The target is a winged helix-turn-helix transcriptional regulator from Actinomycetes.

Target sequence: MRVWQCEHVHPAAPSTYDDAAELLKALAHPLRLLLIHELADGPRCVHELVTTSGAAQPLVSQHLKVLRGARVVTSRRRAREVVYALADEHVIHIAADAVRHSQEEHP

Starting binder: PSAAERERRVKIAVKAILDEGEKTGNEEEAADRAKKLYKRNILGLDDDDEEANSASADQAYHDFILDLD

Here is the predicted structure of the unmutated complex.
């Protein structure tokens, strides 16, 4: 006789909130939110991100490293440049909602 | 010192500069200093060198930043 243990959805480990907190930390910077916004319409190379953000190239590179380490963006080398894209559309919604909330006027 | 040891020392210095900039709110100045340190010590380019502002130097620094631990 075969007894099935309940198939269970693994309960959220305490580390699940750690992962979410690390994601939120990665978004918690004005330039990183701007870069996510710039990438929402499609992949961009580093020079395009520098131009549209108005930030200096070394600062853009520093913050792209943070976003890539948090898996918010992916990168791919194309010829002589690195092209960035958002890894996940859910991050767009999280970032956009945060910006939108911050811009709400008092009723 | 070997090229690998020089790179290791520059990585440590760049990380310290960038961390200090974040803590003090001087991120743009710190990023500029870190890139200049990299260009002088790894690429052998002085601040006045035209190649220091080239697309090639920018890409080399971008790749270096991605490898920071």
């Amino acid at each position: 006789m075969r007894v099935w243990q309940c198939e269970h959805v693994h309960p959220a480990a305490p580390s699940t909130y750690d992962d979410a907190a690390e994601l939120l930390k990665a978004l918690a910077h004005p330039l990183r939110l701007l870069l996510i916004h710039e990438l929402a319409d499609g992949p961009r190379c580093v020079h395009e991100l520098v131009t549209t953000s108005g930030a200096a190239q070394p600062l853009v590179s520093q913050h792209l490293k943070v976003l890539r380490g948090a898996r918010v963006v992916t990168s791919r080398r194309r010829a002589r440049e690195v092209v960035y894209a958002l890894a996940d559309e859910h991050v767009i919604h999280i970032a956009a909602d945060a910006v939108r909330h911050s811009q709400e006027e008092h009723p | 010192p070997s090229a690998a040891e020089r790179e290791r020392r520059v990585k440590i210095a760049v990380k310290a500069i960038l961390d200090e900039g974040e803590k003090t709110g001087n991120e743009e100045e710190a990023a500029d200093r870190a890139k200049k340190l990299y260009k002088r010590n790894i690429l052998g380019l002085d601040d006045d060198d035209e190649e220091a502002n080239s697309a090639s130097a920018d890409q080399a620094y971008h790749d270096f930043i991605l490898d920071l631990d």

All structures and binding changes described here are computed predictions, not laboratory measurements.

## Mutant 1: position 58

Consider D to L at position 58, in the binder's third helix, where the aspartate packs against target Q57. The replacement is predicted to hurt binding, so the starting design remains the incumbent, the best so far. No reliable pose emerges, but a hydrocarbon side chain may be a poor neighbor for glutamine's polar amide.

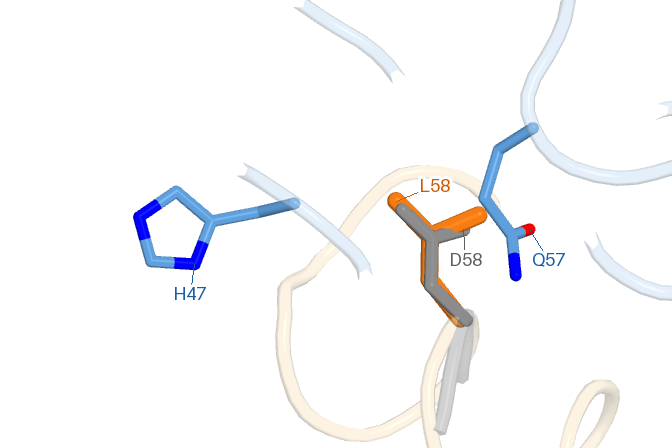
D to L at position 58 beside target H47 and Q57, with the old side chain gray, the new one orange and target residues blue. Here and below, any dashes link polar atoms that lie close in one sampled model; only those that persist from model to model count as bonds in the text.

## Mutant 2: position 63

Binder D63, also in helix 3, forms a salt bridge with target R77. Introduce D to W at position 63 and the result is a decline in predicted binding. The complex cannot be modelled with confidence. Losing the charge that pairs with arginine is a plausible cause, as is tryptophan's bulk.

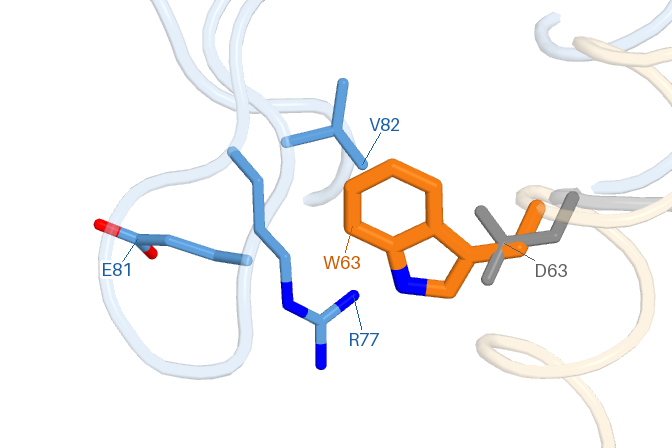
D to W at position 63, with target R77, E81 and V82.

## Mutant 3: position 65

The replacement I to D at position 65 alters a helix 3 residue that rests on target S61 and K65. In silico, affinity falls below the incumbent's, and the pose is uncertain. Although aspartate could pair with lysine, nonpolar packing along the lysine's carbon chain probably matters more.

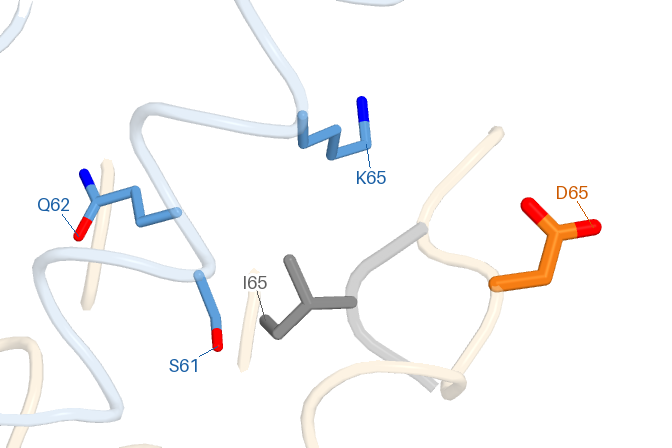
I to D at position 65, overlaid on the earlier pose, with target S61, Q62 and K65.

## Mutant 4: position 62

Binder H62, in helix 3, packs against target V46, S61, V82 and Y84 and hydrogen-bonds to S61 and Y84. With H to N at position 62, the mutant is expected to bind worse. It has no dependable pose. Asparagine can form hydrogen bonds, but presumably lacks the reach and packing surface of the ring.

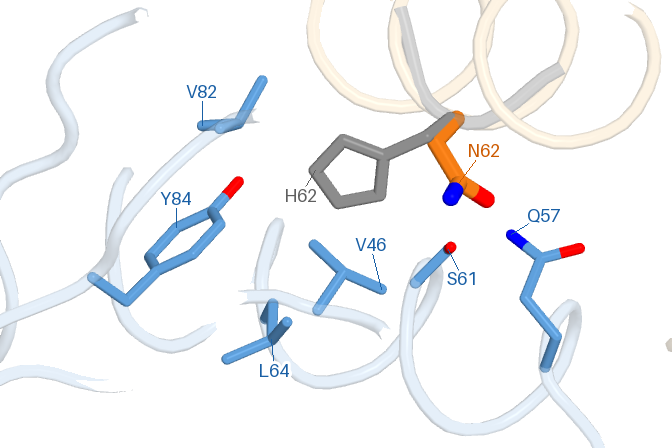
H to N at position 62, overlaid on the earlier pose, with target V46, S61, V82 and Y84 among the residues drawn.

## Mutant 5: position 66

Take L to A at position 66, where the helix 3 leucine lies against target K65 and R68. Predicted binding suffers, and the binder's placement becomes unclear. A methyl group is probably too small to cover the nonpolar stems of these long side chains.

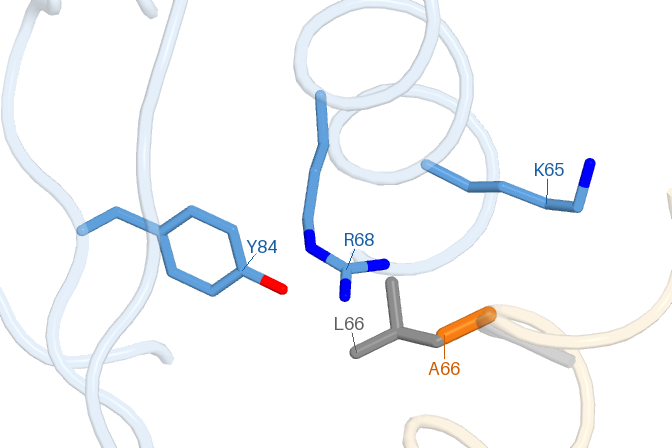
L to A at position 66, overlaid on the earlier pose, with target K65, R68 and Y84.

## Mutant 6: position 18

Binder L18 reaches from helix 1 to touch target Q62. Introduce L to H at position 18 and modelled binding weakens. No convincing complex results. A flat, polar ring may fit poorly here, or may disturb the packing of the binder's own helices.

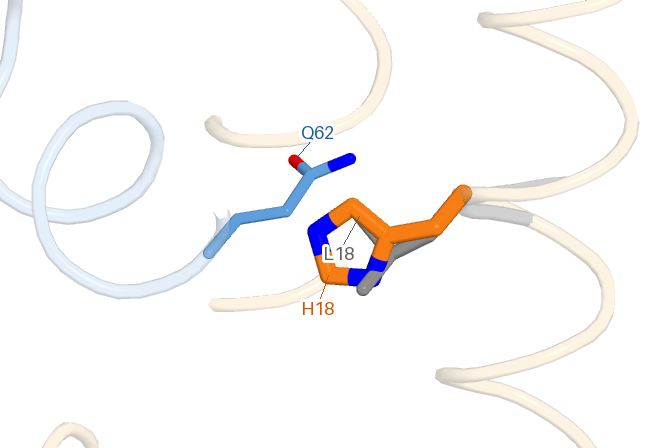
L to H at position 18, overlaid on the earlier pose, with target Q62.

## Mutant 7: position 28

The replacement E to M at position 28 changes a helix 2 residue that only grazes target A56 and L59. Computed affinity declines relative to the incumbent, with no trustworthy pose. Methionine might seem suited to these nonpolar neighbors, and the faint original contacts do not explain the loss.

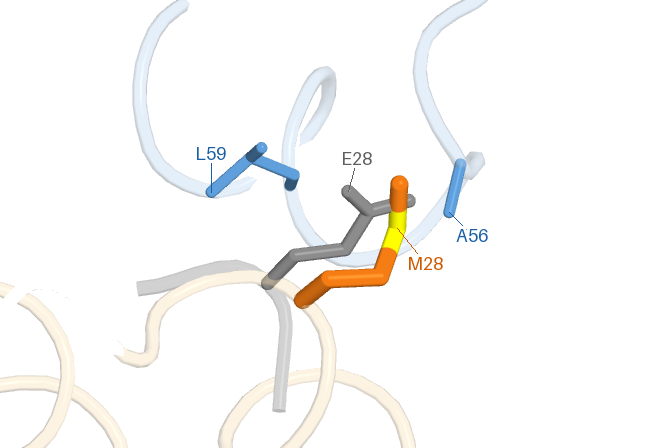
E to M at position 28, with target A56 and L59.

## Mutant 8: position 32

Binder D32, in helix 2, just brushes target P58. With D to N at position 32, the mutant is predicted to bind better, and it becomes the incumbent. The asparagine lightly touches target A56 as well as P58, and binder E28 now packs on A56. Removing a charge while keeping the shape may let helix 2 settle closer to this nonpolar patch.

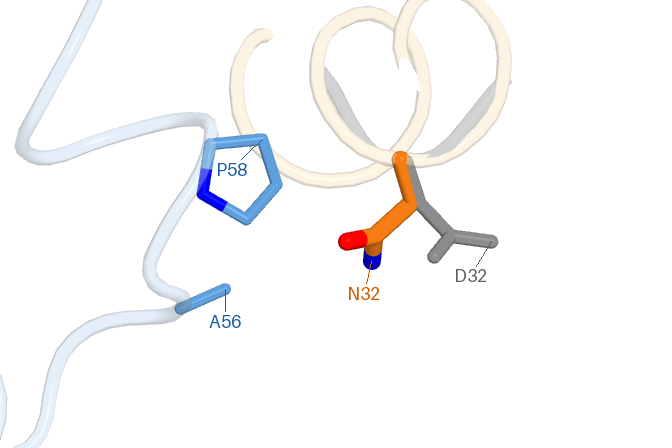
D to N at position 32, with target A56 and P58.

## Mutant 9: position 31

Consider A to M at position 31, where the helix 2 alanine sits against target P58 and L59. This hurts predicted binding badly and leaves no credible pose. Since even a methyl group reaches the target here, methionine probably forces the surfaces apart.

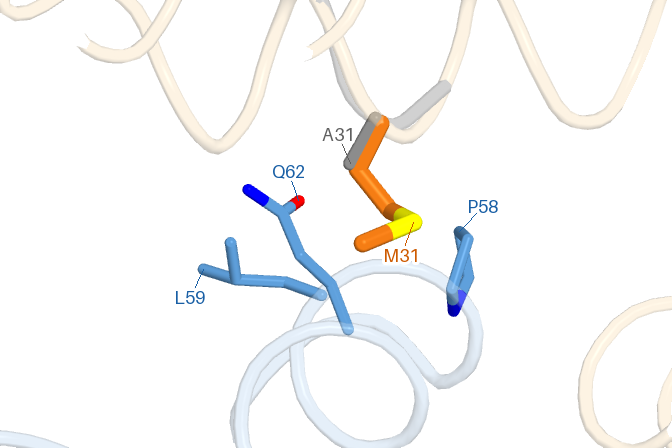
A to M at position 31, overlaid on the earlier pose, with target P58, L59 and Q62.

## Mutant 10: position 35

Binder K35, in helix 2, hydrogen-bonds to target Q57 and packs against P58. Introduce K to W at position 35 and expected binding drops. The pose is unresolved, but the large, rigid indole may be hard to accommodate beside the proline.

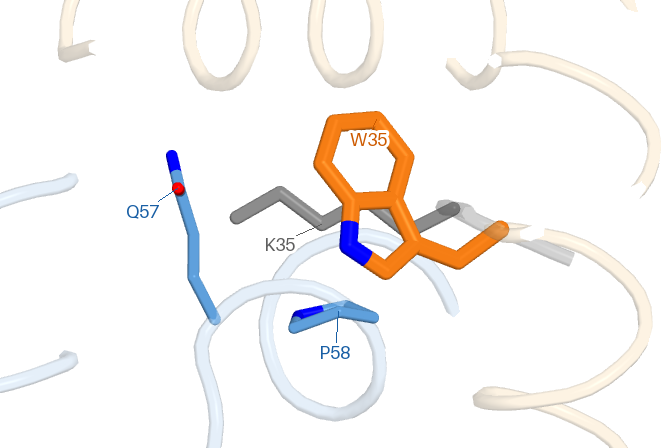
K to W at position 35, with target Q57 and P58.

## Mutant 11: position 28

The replacement E to D at position 28 shortens a side chain that now packs on target A56 and L59. In silico, affinity is lower than the incumbent's, and no firm pose is found. Aspartate keeps the charge and methionine offered length, so the site may need both reach and a polar tip.

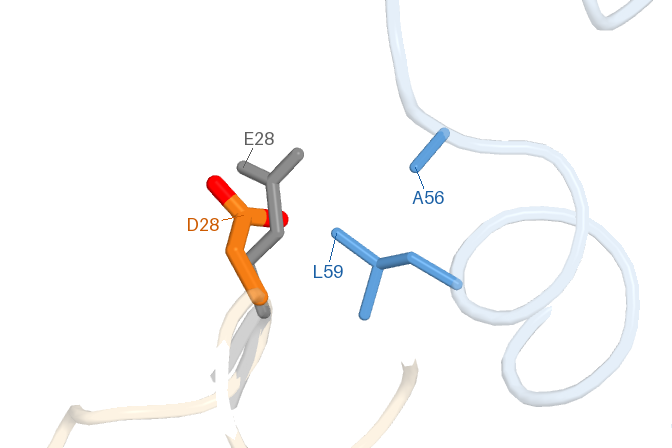
E to D at position 28, with target A56 and L59.

## Mutant 12: position 66

In the incumbent, binder L66 rests on target R68. With L to Q at position 66, the mutant is expected to bind far worse. Its placement is uncertain. Glutamine is close to leucine in size but polar, which suggests, together with the alanine result, that the site needs a substantial nonpolar surface.

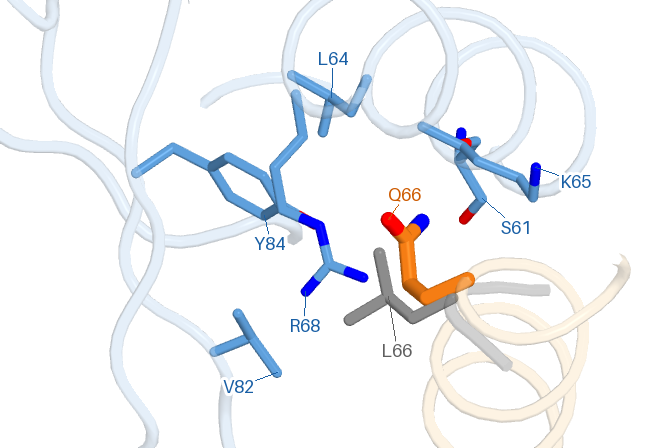
L to Q at position 66, overlaid on the earlier pose, with target K65, R68 and their neighbors.

## Mutant 13: position 66

Take L to I at position 66, replacing the same leucine against target R68. Predicted binding improves greatly, and this mutant, which retains N32, becomes the incumbent. Isoleucine packs on both K65 and R68 of the target. It preserves the hydrocarbon bulk that alanine and glutamine lack, and branching nearer the backbone may give a closer fit.

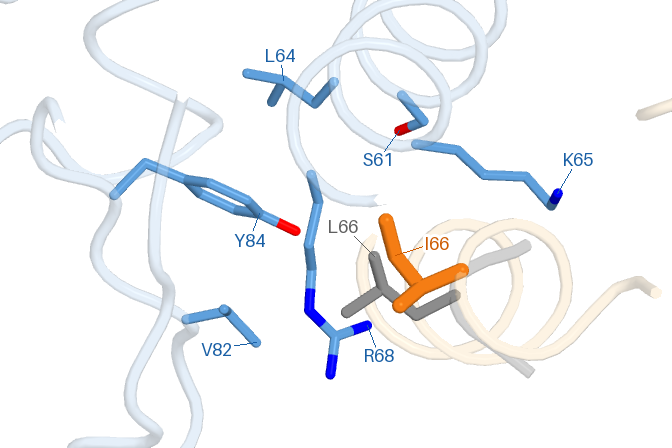
L to I at position 66, with target K65, R68 and their neighbors.

## Mutant 14: position 59

Binder Q59, in helix 3, makes only glancing contact with target R77, R80, E81 and V82. Introduce Q to M at position 59 and there is no appreciable shift in predicted binding, so the incumbent stands. Methionine packs on target V82, but this peripheral contact apparently brings little net benefit.

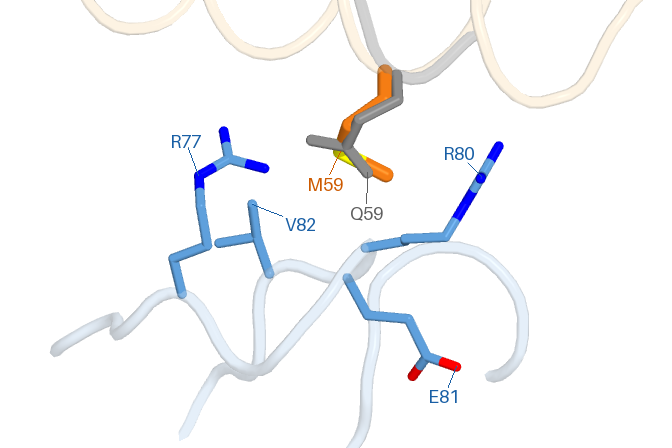
Q to M at position 59, with target R77, R80, E81 and V82.

## Mutant 15: position 27

The replacement E to D at position 27 affects a helix 2 residue that packs on and hydrogen-bonds to target H29. Computed affinity falls far below the incumbent's. Aspartate keeps the hydrogen bond but packs on target L59 instead. Binder I66 gains a backbone hydrogen bond to target R68, while binder E28 loses its packing on target A56 and a hydrogen bond to that residue's backbone. The shorter side chain may pull the binder out of alignment.

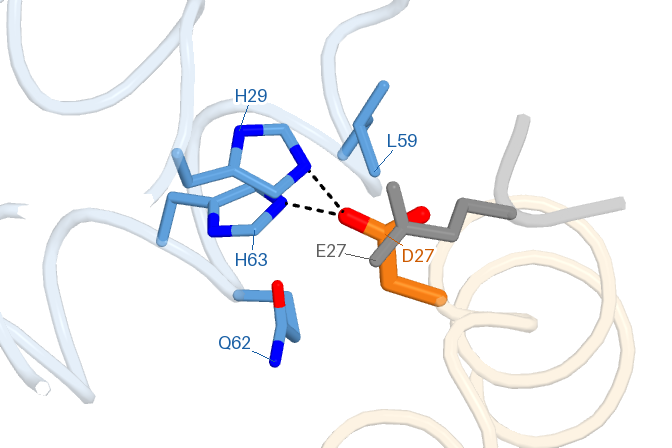
E to D at position 27, with target H29, L59, Q62 and H63.

## Mutant 16: position 58

Binder D58 packs against target Q57 and now shares a backbone hydrogen bond with it. With D to E at position 58, the mutant is predicted to bind much worse. No reliable pose remains. Leucine and glutamate both fare poorly, so the site seems to require a short polar side chain, and charge alone is not enough.

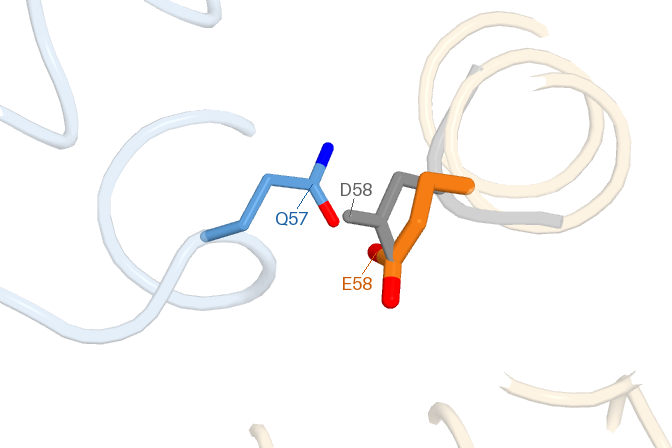
D to E at position 58, with target Q57.

## Mutant 17: position 35

Consider K to A at position 35, where the lysine still hydrogen-bonds to target Q57 and touches P58. The replacement helps predicted binding and joins N32 and I66 in a new incumbent. Alanine keeps the P58 contact but gives up the hydrogen bond, and binder L68 stops packing on target K65. The contacts alone do not explain the gain. A small, helix-favoring residue may simply sit more easily here than lysine or tryptophan.

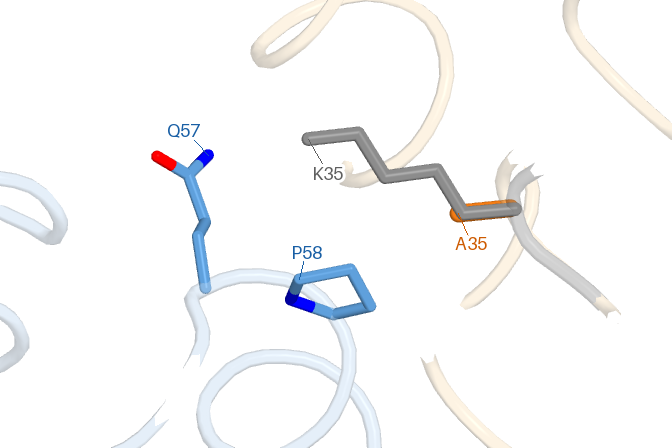
K to A at position 35, with target Q57 and P58.

## Mutant 18: position 35

Binder A35 now rests on target P58. Introduce A to R at position 35 and modelled binding declines steeply. The complex is no longer confidently placed. Arginine restores both length and positive charge, and the results with lysine and tryptophan point to size as the common problem.

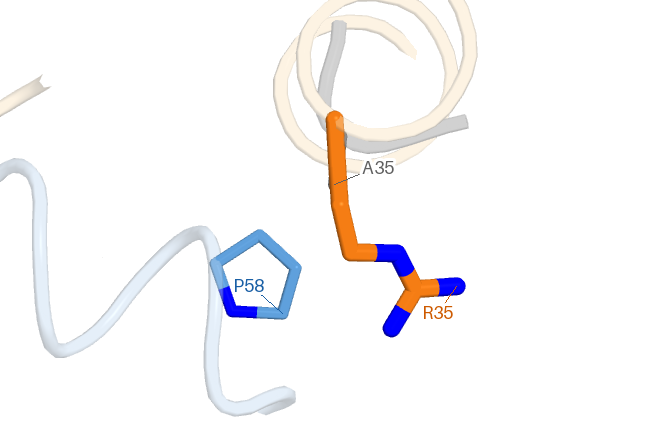
A to R at position 35, with target P58.

## Mutant 19: position 27

The replacement E to Q at position 27 removes the charge from the glutamate that packs on and hydrogen-bonds to target H29. In silico, affinity drops sharply relative to the incumbent. Glutamine retains the hydrogen bond but loses the packing. Since aspartate does likewise, glutamate's length and charge both appear to matter.

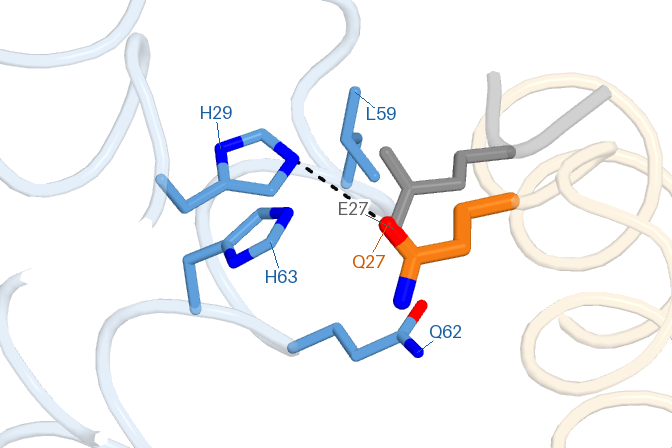
E to Q at position 27, with target H29, L59, Q62 and H63.

## What the target asks of a binder

The best design is mutant 17, which carries D to N at position 32, K to A at position 35 and L to I at position 66. It has a confidently modelled interface and is predicted to bind far better than the starting design.

Final binder: PSAAERERRVKIAVKAILDEGEKTGNEEEAANRAAKLYKRNILGLDDDDEEANSASADQAYHDFIIDLD

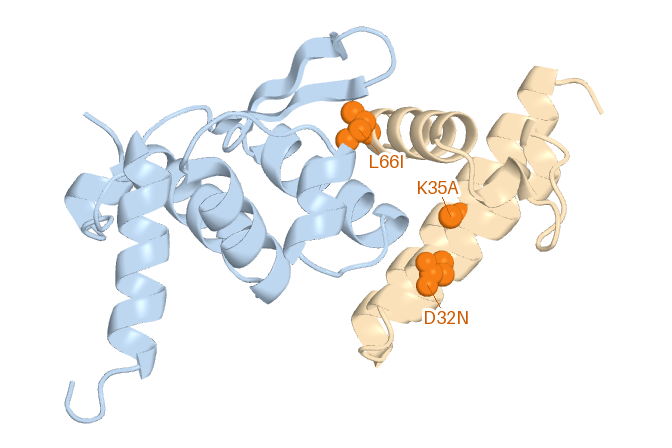
The final complex, with the target pale blue, the binder pale orange and side chains that differ from the start as orange spheres.

Along the binder's helix 2, the predictions favor small residues facing target P58, with alanine at 31 and 35 and neutral asparagine at 32. They favor glutamate at 27, against target H29, and at 28, where it reaches the backbone of target A56. Helix 1 contributes leucine at 18, against target Q62.

Along helix 3, the favored residues are aspartate at 58 beside target Q57, histidine at 62 among target V46, S61 and Y84, and aspartate at 63 opposite target R77. Isoleucines at 65 and 66 supply nonpolar packing around target K65 and R68. Binder Y61 on target P58, and binder L68 with its backbone hydrogen bond to target K65, also contribute contacts but are untested. Position 59 accepts glutamine or methionine.

The predictions argue against bulk at binder positions 31 and 35, polar residues at 18, 65 and 66, and too small a residue at 66. They also discourage altering the acidic side chains at 27, 28, 58 and 63. At the first three of these, even an exchange between aspartate and glutamate is expected to weaken binding.